# Lecture Notes: Fitting a Nanobody to a Mixed-Charge Helical Surface

How does a small binder hold a surface that offers both charges, a few greasy patches and exposed backbone? This is the problem posed by an XRE family transcriptional regulator from Lachnospiraceae, a member of a family of bacterial DNA-binding proteins. The binder is a nanobody, which reaches its target mainly through three loops, CDR1 to CDR3. Each candidate below mutates the parent sequence, meaning the best design so far.

Structures and outcomes alike come from a computational model that scores predicted interfaces; nothing here is measured.

Target sequence: MLYWYRKEGGEQDMASKELGGKLRELRDSKGFTQQQVADELGLKNKSTLGSWEIGKSEPDAFTFLKLCKLYGVDNILGVFGDETPTPKKTDMHLTDQEREIILRYRKSDTIDKQIVLRALGMDEKGDNEKMA

Starting nanobody sequence: QVKLQESGGGLVQPGESLTLSCAVSVRLSSIVVMGWYRQAPGKQREMVASIFRSGSPNYLDSVKGRFTVSRDNTKNTVKLQMNSLKPEDTAIYYCNARQVTGDGAFDYWGQGTQVTVSS

A model of the two together, with the target as the first chain:
Amino acid sequence: MLYWYRKEGGEQDMASKELGGKLRELRDSKGFTQQQVADELGLKNKSTLGSWEIGKSEPDAFTFLKLCKLYGVDNILGVFGDETPTPKKTDMHLTDQEREIILRYRKSDTIDKQIVLRALGMDEKGDNEKMA
Amino acid sequence: QVKLQESGGGLVQPGESLTLSCAVSVRLSSIVVMGWYRQAPGKQREMVASIFRSGSPNYLDSVKGRFTVSRDNTKNTVKLQMNSLKPEDTAIYYCNARQVTGDGAFDYWGQGTQVTVSS
Repeated sequence: MLYWYRKEGGEQDMASKELGGKLRELRDSKGFTQQQVADELGLKNKSTLGSWEIGKSEPDAFTFLKLCKLYGVDNILGVFGDETPTPKKTDMHLTDQEREIILRYRKSDTIDKQIVLRALGMDEKGDNEKMA
Repeated sequence: QVKLQESGGGLVQPGESLTLSCAVSVRLSSIVVMGWYRQAPGKQREMVASIFRSGSPNYLDSVKGRFTVSRDNTKNTVKLQMNSLKPEDTAIYYCNARQVTGDGAFDYWGQGTQVTVSS
């Protein structure tokens, strides 16, 4: 049984696996192979990169920064930091009146929705409309 | 600043071939990875092929065996040979270059070239 497997730093071990998983997702999203990235980093073989991606080991800080540059990561803390709820991309600042209008529209029957959409100059396909 | 210019697009019938070229305004040795991307109407842009300055290529699974990416350092171009074209290959094809320096990484994009495979 490996001693480090039972180490009190279980949060660090989970962070290493989370880090590795994020690195693999980023590489896959760019369509890069482990061999391509290993060659660019000057690694002797891709197994080192593979070990990072499964959390068996971690890149040093400078190598990590090279990977972030290569993968186009501009928000390192947002990608690798503590989990936060993903902000909604449709998050608009609505007044209380605007919010109430939306709520009443959602509760309206099909005919009333069509009237509202026509009054706003929108298509009559309210049941299939894009809301965001 | 790196400038990219695609050429070689056009209208073809299924099963035919096209060769896309991307002319690069700087030496290719200064570019870490060149990529070919495509975007069909209503879809997100997807990577079709990449090639690192080491010469190591990679491909989208649906084009493996049909498409070949290559670098020509003497002509300062990157090419995408597209064989056995299918209607689903219809898209605007973009050349991309990623230059990584000590201070940052920079992505450069071409204007795109249309490839249409008639159905």

Numbering is sequential along each chain. The target site combines basic K30 and K69, acidic D39 and E40, polar Q35, Q36 and T33, hydrophobic F32, L70 and Y71, and the flexible glycines G31 and G72. In the starting pose, the binder's CDR1 and CDR2 cover the target's F32, Q36 and E40, while CDR3 lies along K69 and L70.

## Candidate 1: V32→L + D103→R

In the parent sequence, CDR1 residue V32 packs against the target's E40, and CDR3 residue D103 only grazes K69. The mutations enlarge the first side chain and reverse the charge of the second.

Should the binder carry V32→L + D103→R, its predicted affinity for the target will fall. The parent sequence stays. The model finds no dependable pose, so the new contacts cannot be read. One plausible factor is that R103 places positive charge near the target's basic K69.

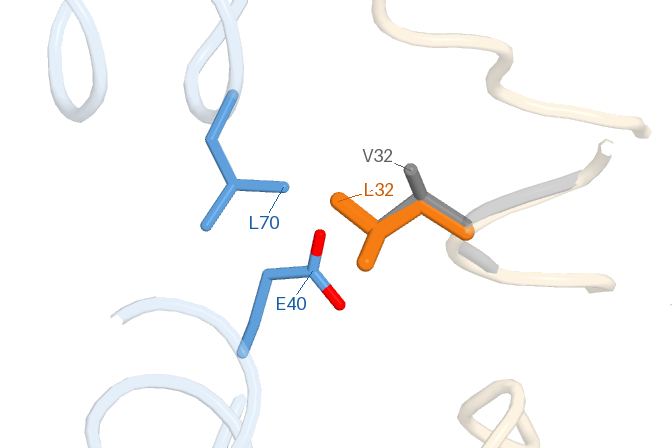
Close-up of V32→L, with the old side chain gray, the new one orange and the target's E40 and L70 blue, the variant laid onto the earlier design's pose. Only one of the repeated predictions is pictured each time, with dashes for its possible hydrogen bonds; the description keeps to bonds found in a majority of the models.

## Candidate 2: V32→T + P57→I + R98→Y + D103→N

V32 packs against the target's E40, P57 brushes Q36, and D103 grazes K69. In CDR3, R98 packs on L70 but sits close to K30, which has the same charge.

V32→T + P57→I + R98→Y + D103→N is predicted to favor complex formation, by a large margin. All four mutations enter the parent sequence. Y98 now packs on the target's K30, F32 and L70, and its side chain hydrogen-bonds to the backbone of L70 and G72. T32 and I57 make only light contact, and N103 makes no steady one. The pose shifts: V100 gains packing on L70 while F52 loses it. Relief of the R98–K30 repulsion probably helps, but the four mutations are not separated.

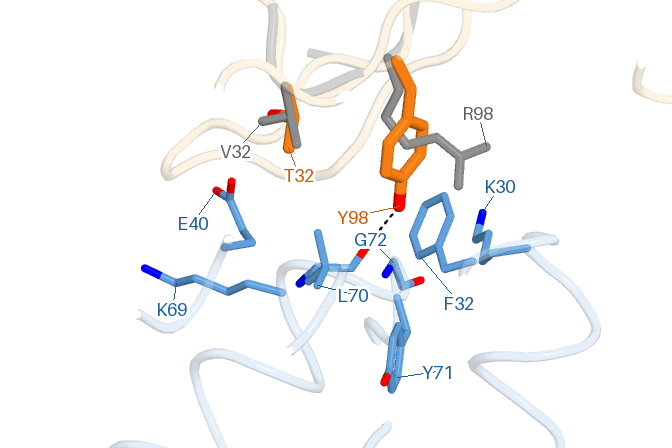
Close-up of R98→Y and V32→T with the target's K30, F32, E40, K69, L70, Y71 and G72, the old binder laid onto the new pose.

## Candidate 3: S50→N

CDR2 residue S50 hydrogen-bonds to the target's Q36. The mutation replaces it with a longer polar side chain.

As long as S50→N is included, the binder is expected to outbind the parent sequence, by a clear step. N50 joins the parent sequence. It keeps the bond to Q36 and adds a side-chain hydrogen bond to the backbone of the target's G31, as the pose shifts. Asparagine's extra reach and polarity likely account for the second bond.

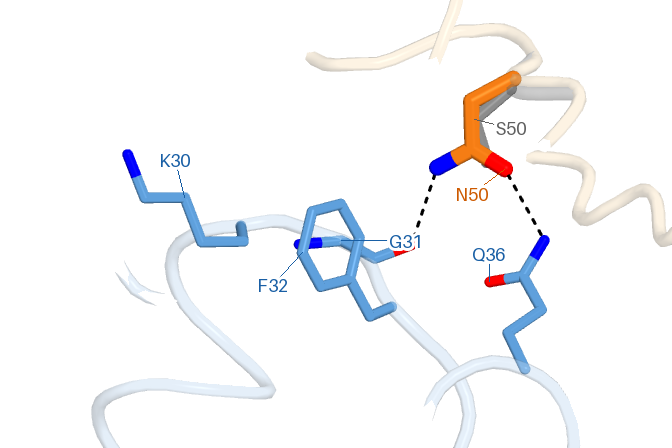
Close-up of S50→N with the target's K30, G31, F32 and Q36, the old binder laid onto the new pose.

## Candidate 4: S56→T

S56, also in CDR2, uses its backbone to hydrogen-bond to the target's Q36. The mutation adds one methyl group.

In the event of S56→T, the modelled affinity for the target will probably stay put, and S56 is retained. T56 keeps the backbone bond and adds packing on Q36. That small gain in surface apparently counts for little.

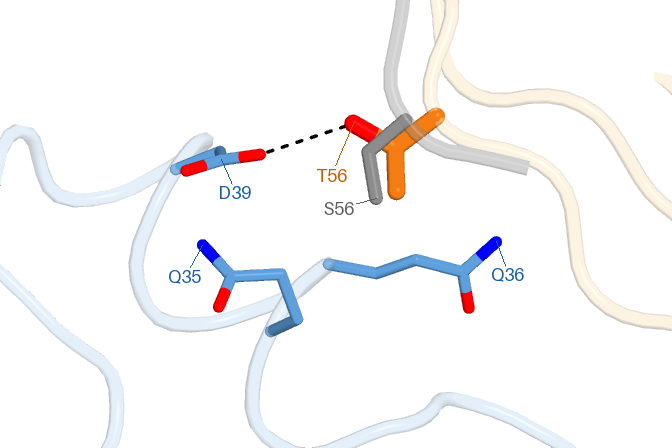
Close-up of S56→T with the target's Q35, Q36 and D39.

## Candidate 5: N50→S + Y98→L

N50 bonds to the target's Q36 and to the backbone of G31. Y98 packs on K30, F32 and L70 and bonds to the backbone of L70 and G72. Both side chains become smaller.

Should the binder carry N50→S + Y98→L, its predicted affinity for the target will fall sharply. The parent sequence is unchanged. No reliable pose emerges. Leucine has no hydroxyl with which to replace tyrosine's hydrogen bonds, a likely contributor, though the pair is tested together.

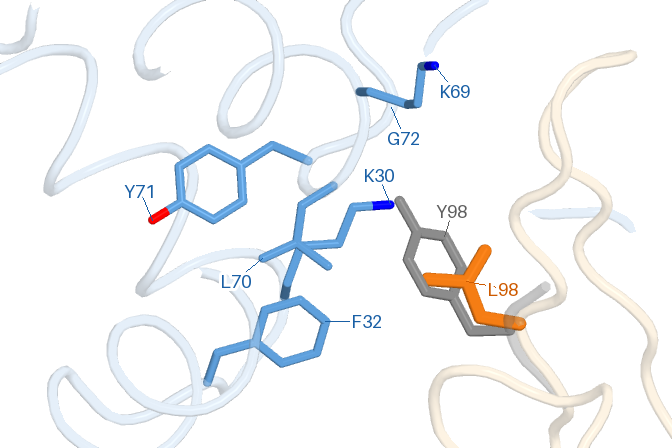
Close-up of Y98→L with the target's K30, F32, K69, L70, Y71 and G72, the variant laid onto the earlier design's pose.

## Candidate 6: Y98→L + Y108→H

Y98 has the contacts just described, while Y108, later in CDR3, touches the target's N128 only lightly.

Y98→L + Y108→H is predicted to disfavor complex formation, and neither mutation is kept. L98 still packs on the target's L70 but loses K30, F32 and both backbone bonds; H108 has no steady contact. In a shifted pose, T32 packs on E40, and T101 and G102 form backbone hydrogen bonds to K69. These gains seem not to repay what tyrosine's aromatic, polar side chain supplied.

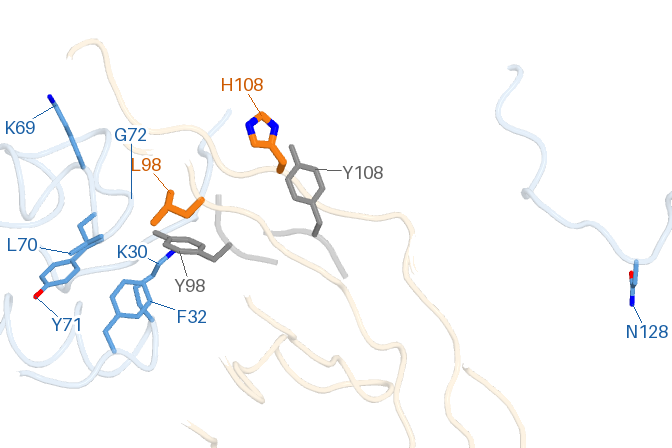
Close-up of Y98→L and Y108→H with the target's K30, F32, K69, L70, Y71, G72 and N128.

## Candidate 7: F52→V + R53→Q + Y98→F + V100→F

F52 packs on the target's F32, Q36 and E40; R53 forms a salt bridge with E40; V100 packs on K69 and L70. Y98 keeps its packing and backbone bonds.

As long as F52→V + R53→Q + Y98→F + V100→F is included, the binder is expected to underperform the parent sequence by a wide margin. The parent stands. With no trustworthy pose and four mutations at once, no single culprit emerges. Neutral Q53 cannot, however, form R53's salt bridge.

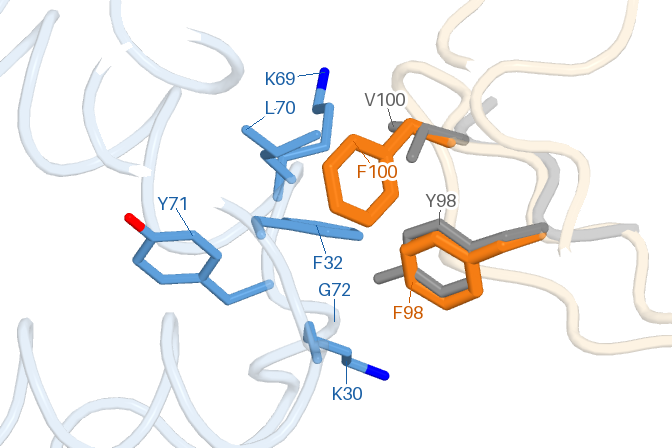
Close-up of Y98→F and V100→F with the target's K30, F32, K69, L70, Y71 and G72, the variant laid onto the earlier design's pose.

## Candidate 8: V33→R + N50→S

CDR1 residue V33 packs on the target's F32, and N50 bonds to Q36 and the G31 backbone. One mutation introduces a charge; the other shortens a polar side chain.

In the event of V33→R + N50→S, the computed affinity for the target will probably decrease greatly, so both are dropped. R33 still packs on F32 and gains a side-chain bond to the backbone of K30. S50 keeps only Q36, and in the shifted pose S56 loses its backbone bond to Q36. Positive charge brought near the target's K30 may also cost something.

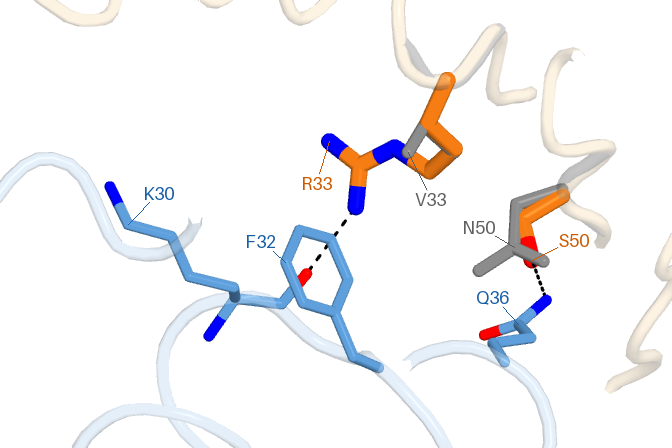
Close-up of N50→S and V33→R with the target's K30, F32 and Q36, the old binder laid onto the new pose.

## Candidate 9: I57→S + Y98→F

I57 brushes the target's Q36. At Y98 the mutation removes just the hydroxyl and keeps the aromatic ring.

Should the binder carry I57→S + Y98→F, its predicted affinity for the target will fall, and by a large amount. The parent sequence remains in place. No firm pose is available to explain this. Loss of the hydroxyl, and with it tyrosine's hydrogen bonds, is the likelier reason, since I57 touches so little.

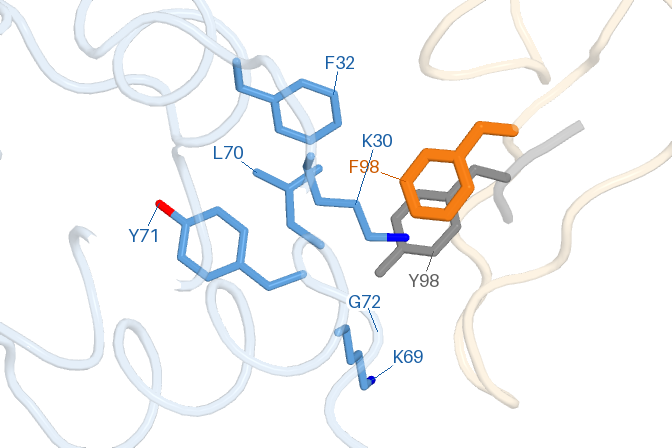
Close-up of Y98→F with the target's K30, F32, K69, L70, Y71 and G72.

## Candidate 10: N50→S + I57→P

This candidate restores the starting residues at two CDR2 positions: N50, which bonds to the target's Q36 and G31 backbone, and I57, which grazes Q36.

N50→S + I57→P is predicted to leave complex formation about unaffected, and the parent sequence is kept. S50 retains Q36 but loses G31, P57 still grazes Q36, and the pose shifts. The contacts alone do not explain why losing a hydrogen bond costs so little here.

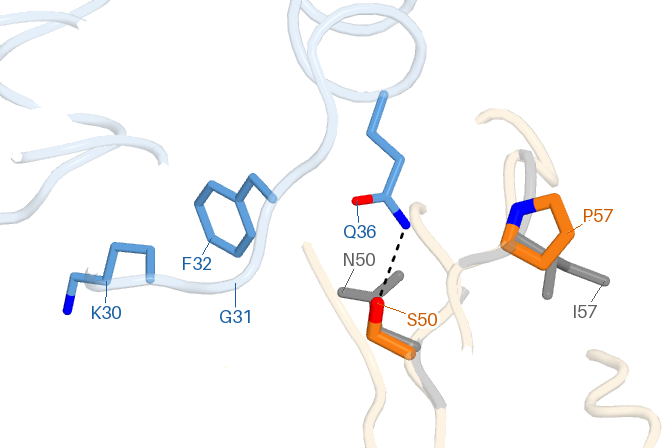
Close-up of N50→S and I57→P with the target's K30, G31, F32 and Q36.

## Candidate 11: F52→Y + S56→Q + D107→S + Y108→W

F52 packs on the target's F32, Q36 and E40, and S56 makes its backbone bond to Q36. D107 and Y108 lightly touch K30 and N128, respectively.

As long as F52→Y + S56→Q + D107→S + Y108→W is included, the binder is expected to fall far behind the parent sequence, which carries on unchanged. The model settles on no dependable pose, so the cause cannot be assigned to any one of the four.

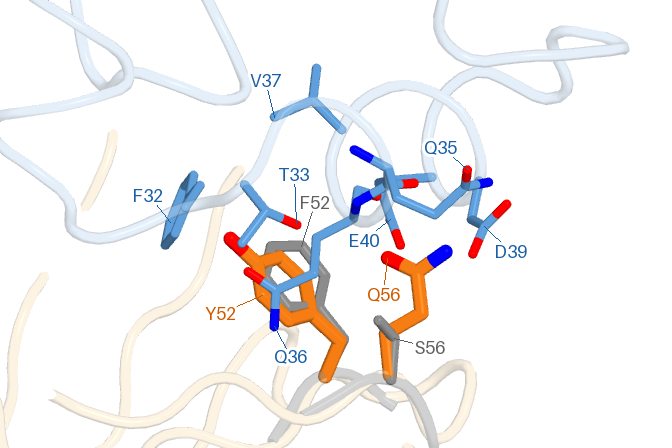
Close-up of F52→Y and S56→Q with the target's F32, T33, Q35, Q36, V37, D39 and E40, the variant laid onto the earlier design's pose.

## Candidate 12: Y98→L + V100→W

Both mutations fall in CDR3. Y98 packs on the target's K30, F32 and L70 with its two backbone bonds, and V100 packs on K69 and L70.

In the event of Y98→L + V100→W, the modelled affinity for the target will probably decrease strongly, and neither change is adopted. Again there is no reliable pose. The lost tyrosine hydroxyl and the much bulkier residue at 100 are both possible causes.

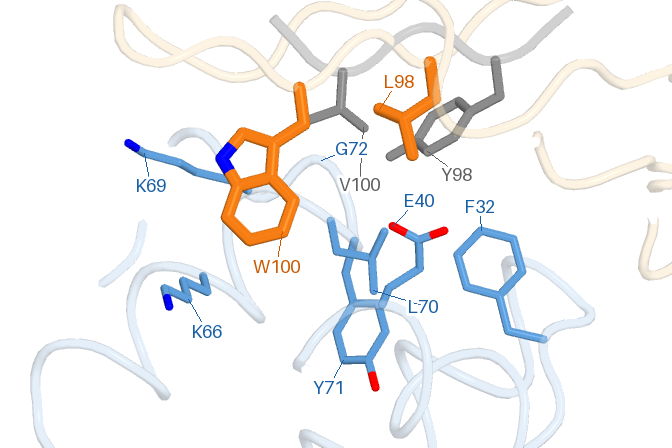
Close-up of Y98→L and V100→W with the target's F32, E40, K66, K69, L70, Y71 and G72.

## Candidate 13: Y98→W + V100→A

The same two positions change in another way: Y98 gains a larger aromatic ring system, and V100 shrinks.

Should the binder carry Y98→W + V100→A, its predicted affinity for the target will fall. The parent sequence is retained. W98 packs on the target's K30, Y71 and G72 and bonds to the L70 backbone, but loses its packing on F32 and L70 and its bond to G72. A100 reaches only K69, probably because alanine is smaller.

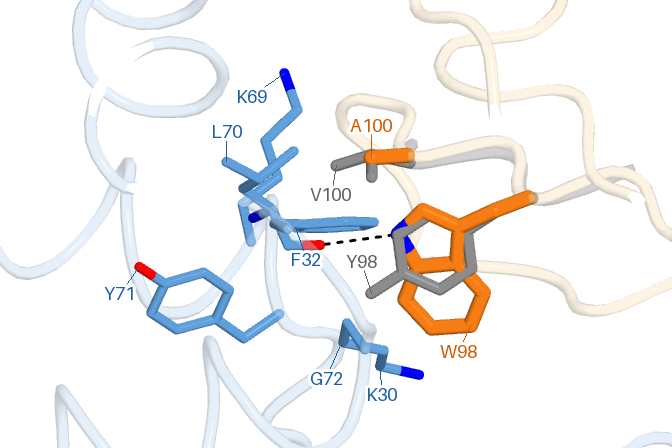
Close-up of Y98→W and V100→A with the target's K30, F32, K69, L70, Y71 and G72.

## Candidate 14: T32→I + R53→V

T32 lightly touches the target's E40 and L70, while R53 holds E40 through a salt bridge. Both replacements are hydrophobic.

T32→I + R53→V is predicted to disfavor complex formation, so T32 and R53 stay. I32 packs on E40, but V53 has no steady contact. The pose shifts, costing F52 its packing on E40 and V100 its packing on L70. Uncharged valine cannot replace the salt bridge, a likely part of the loss.

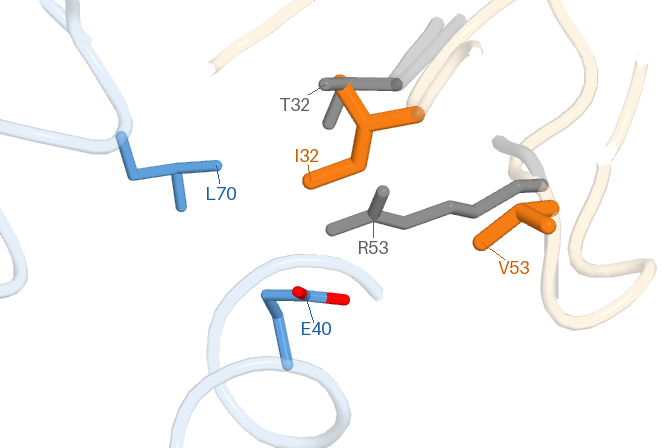
Close-up of T32→I and R53→V with the target's E40 and L70.

## Candidate 15: S56→R + I57→P

S56 offers the target's Q36 a backbone bond, and I57 grazes the same residue. The mutations place a long basic side chain at 56 and restore proline at 57.

As long as S56→R + I57→P is included, the binder is expected to outbind the parent sequence clearly, and both mutations are carried forward. R56 keeps the backbone bond, packs on the target's Q35, Q36 and D39, and forms a salt bridge with D39. P57 still only grazes Q36, while T32 gains packing on E40 in a shifted pose. The opposite charges of R56 and D39 probably drive much of the gain, though the pair is not separated.

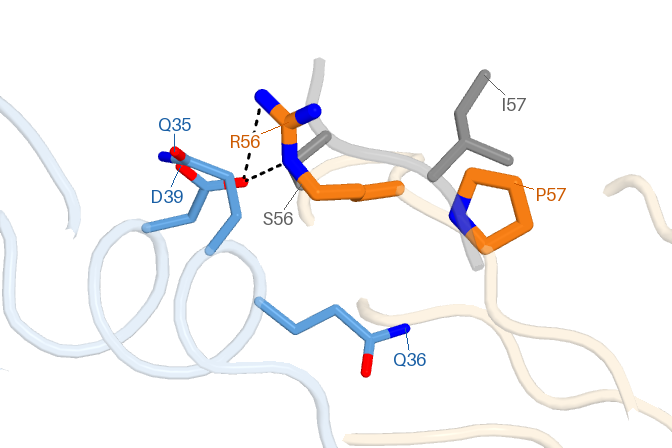
Close-up of S56→R and I57→P with the target's Q35, Q36 and D39.

## The best design

This last candidate is the overall best, predicted to be far stronger than the start. It differs from the starting sequence by V32→T, S50→N, S56→R, R98→Y and D103→N.

Final nanobody sequence: QVKLQESGGGLVQPGESLTLSCAVSVRLSSITVMGWYRQAPGKQREMVANIFRSGRPNYLDSVKGRFTVSRDNTKNTVKLQMNSLKPEDTAIYYCNAYQVTGNGAFDYWGQGTQVTVSS

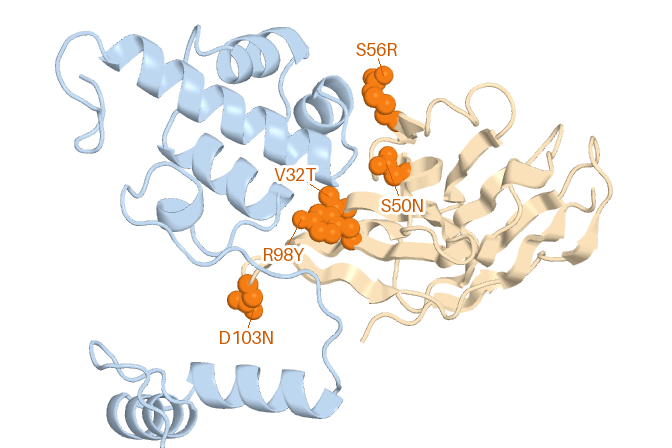
The whole final complex, target pale blue and binder pale orange, with the side chains that differ from the start as orange spheres.

## What this target wants from a binder

The predictions favor tyrosine at binder position 98, where an aromatic ring meets the target's K30, F32 and L70 and a hydroxyl can bond to the backbone of L70 and G72. Leucine, phenylalanine and tryptophan all lose there, though always alongside other mutations. Arginine is best avoided, as it faces K30.

In CDR2, the predictions favor basic side chains against the target's acidic patch: R53 for E40 and R56 for D39. Threonine at 56 changes nothing, and the candidates lacking R53 lose, again in combination. Asparagine at 50 helps when tested alone by reaching both Q36 and G31, yet serine there costs little when paired with proline at 57, so its value may depend on context.

The predictions also favor keeping F52, V33 and the mid-sized V100 as hydrophobic contacts. Every replacement tried at these positions loses, but none is tested alone. Position 32 tolerates threonine, and position 57 appears to matter little. Above all, avoid adding positive charge beside K30 or K69, and avoid giving up a polar group that bonds to the target's exposed backbone.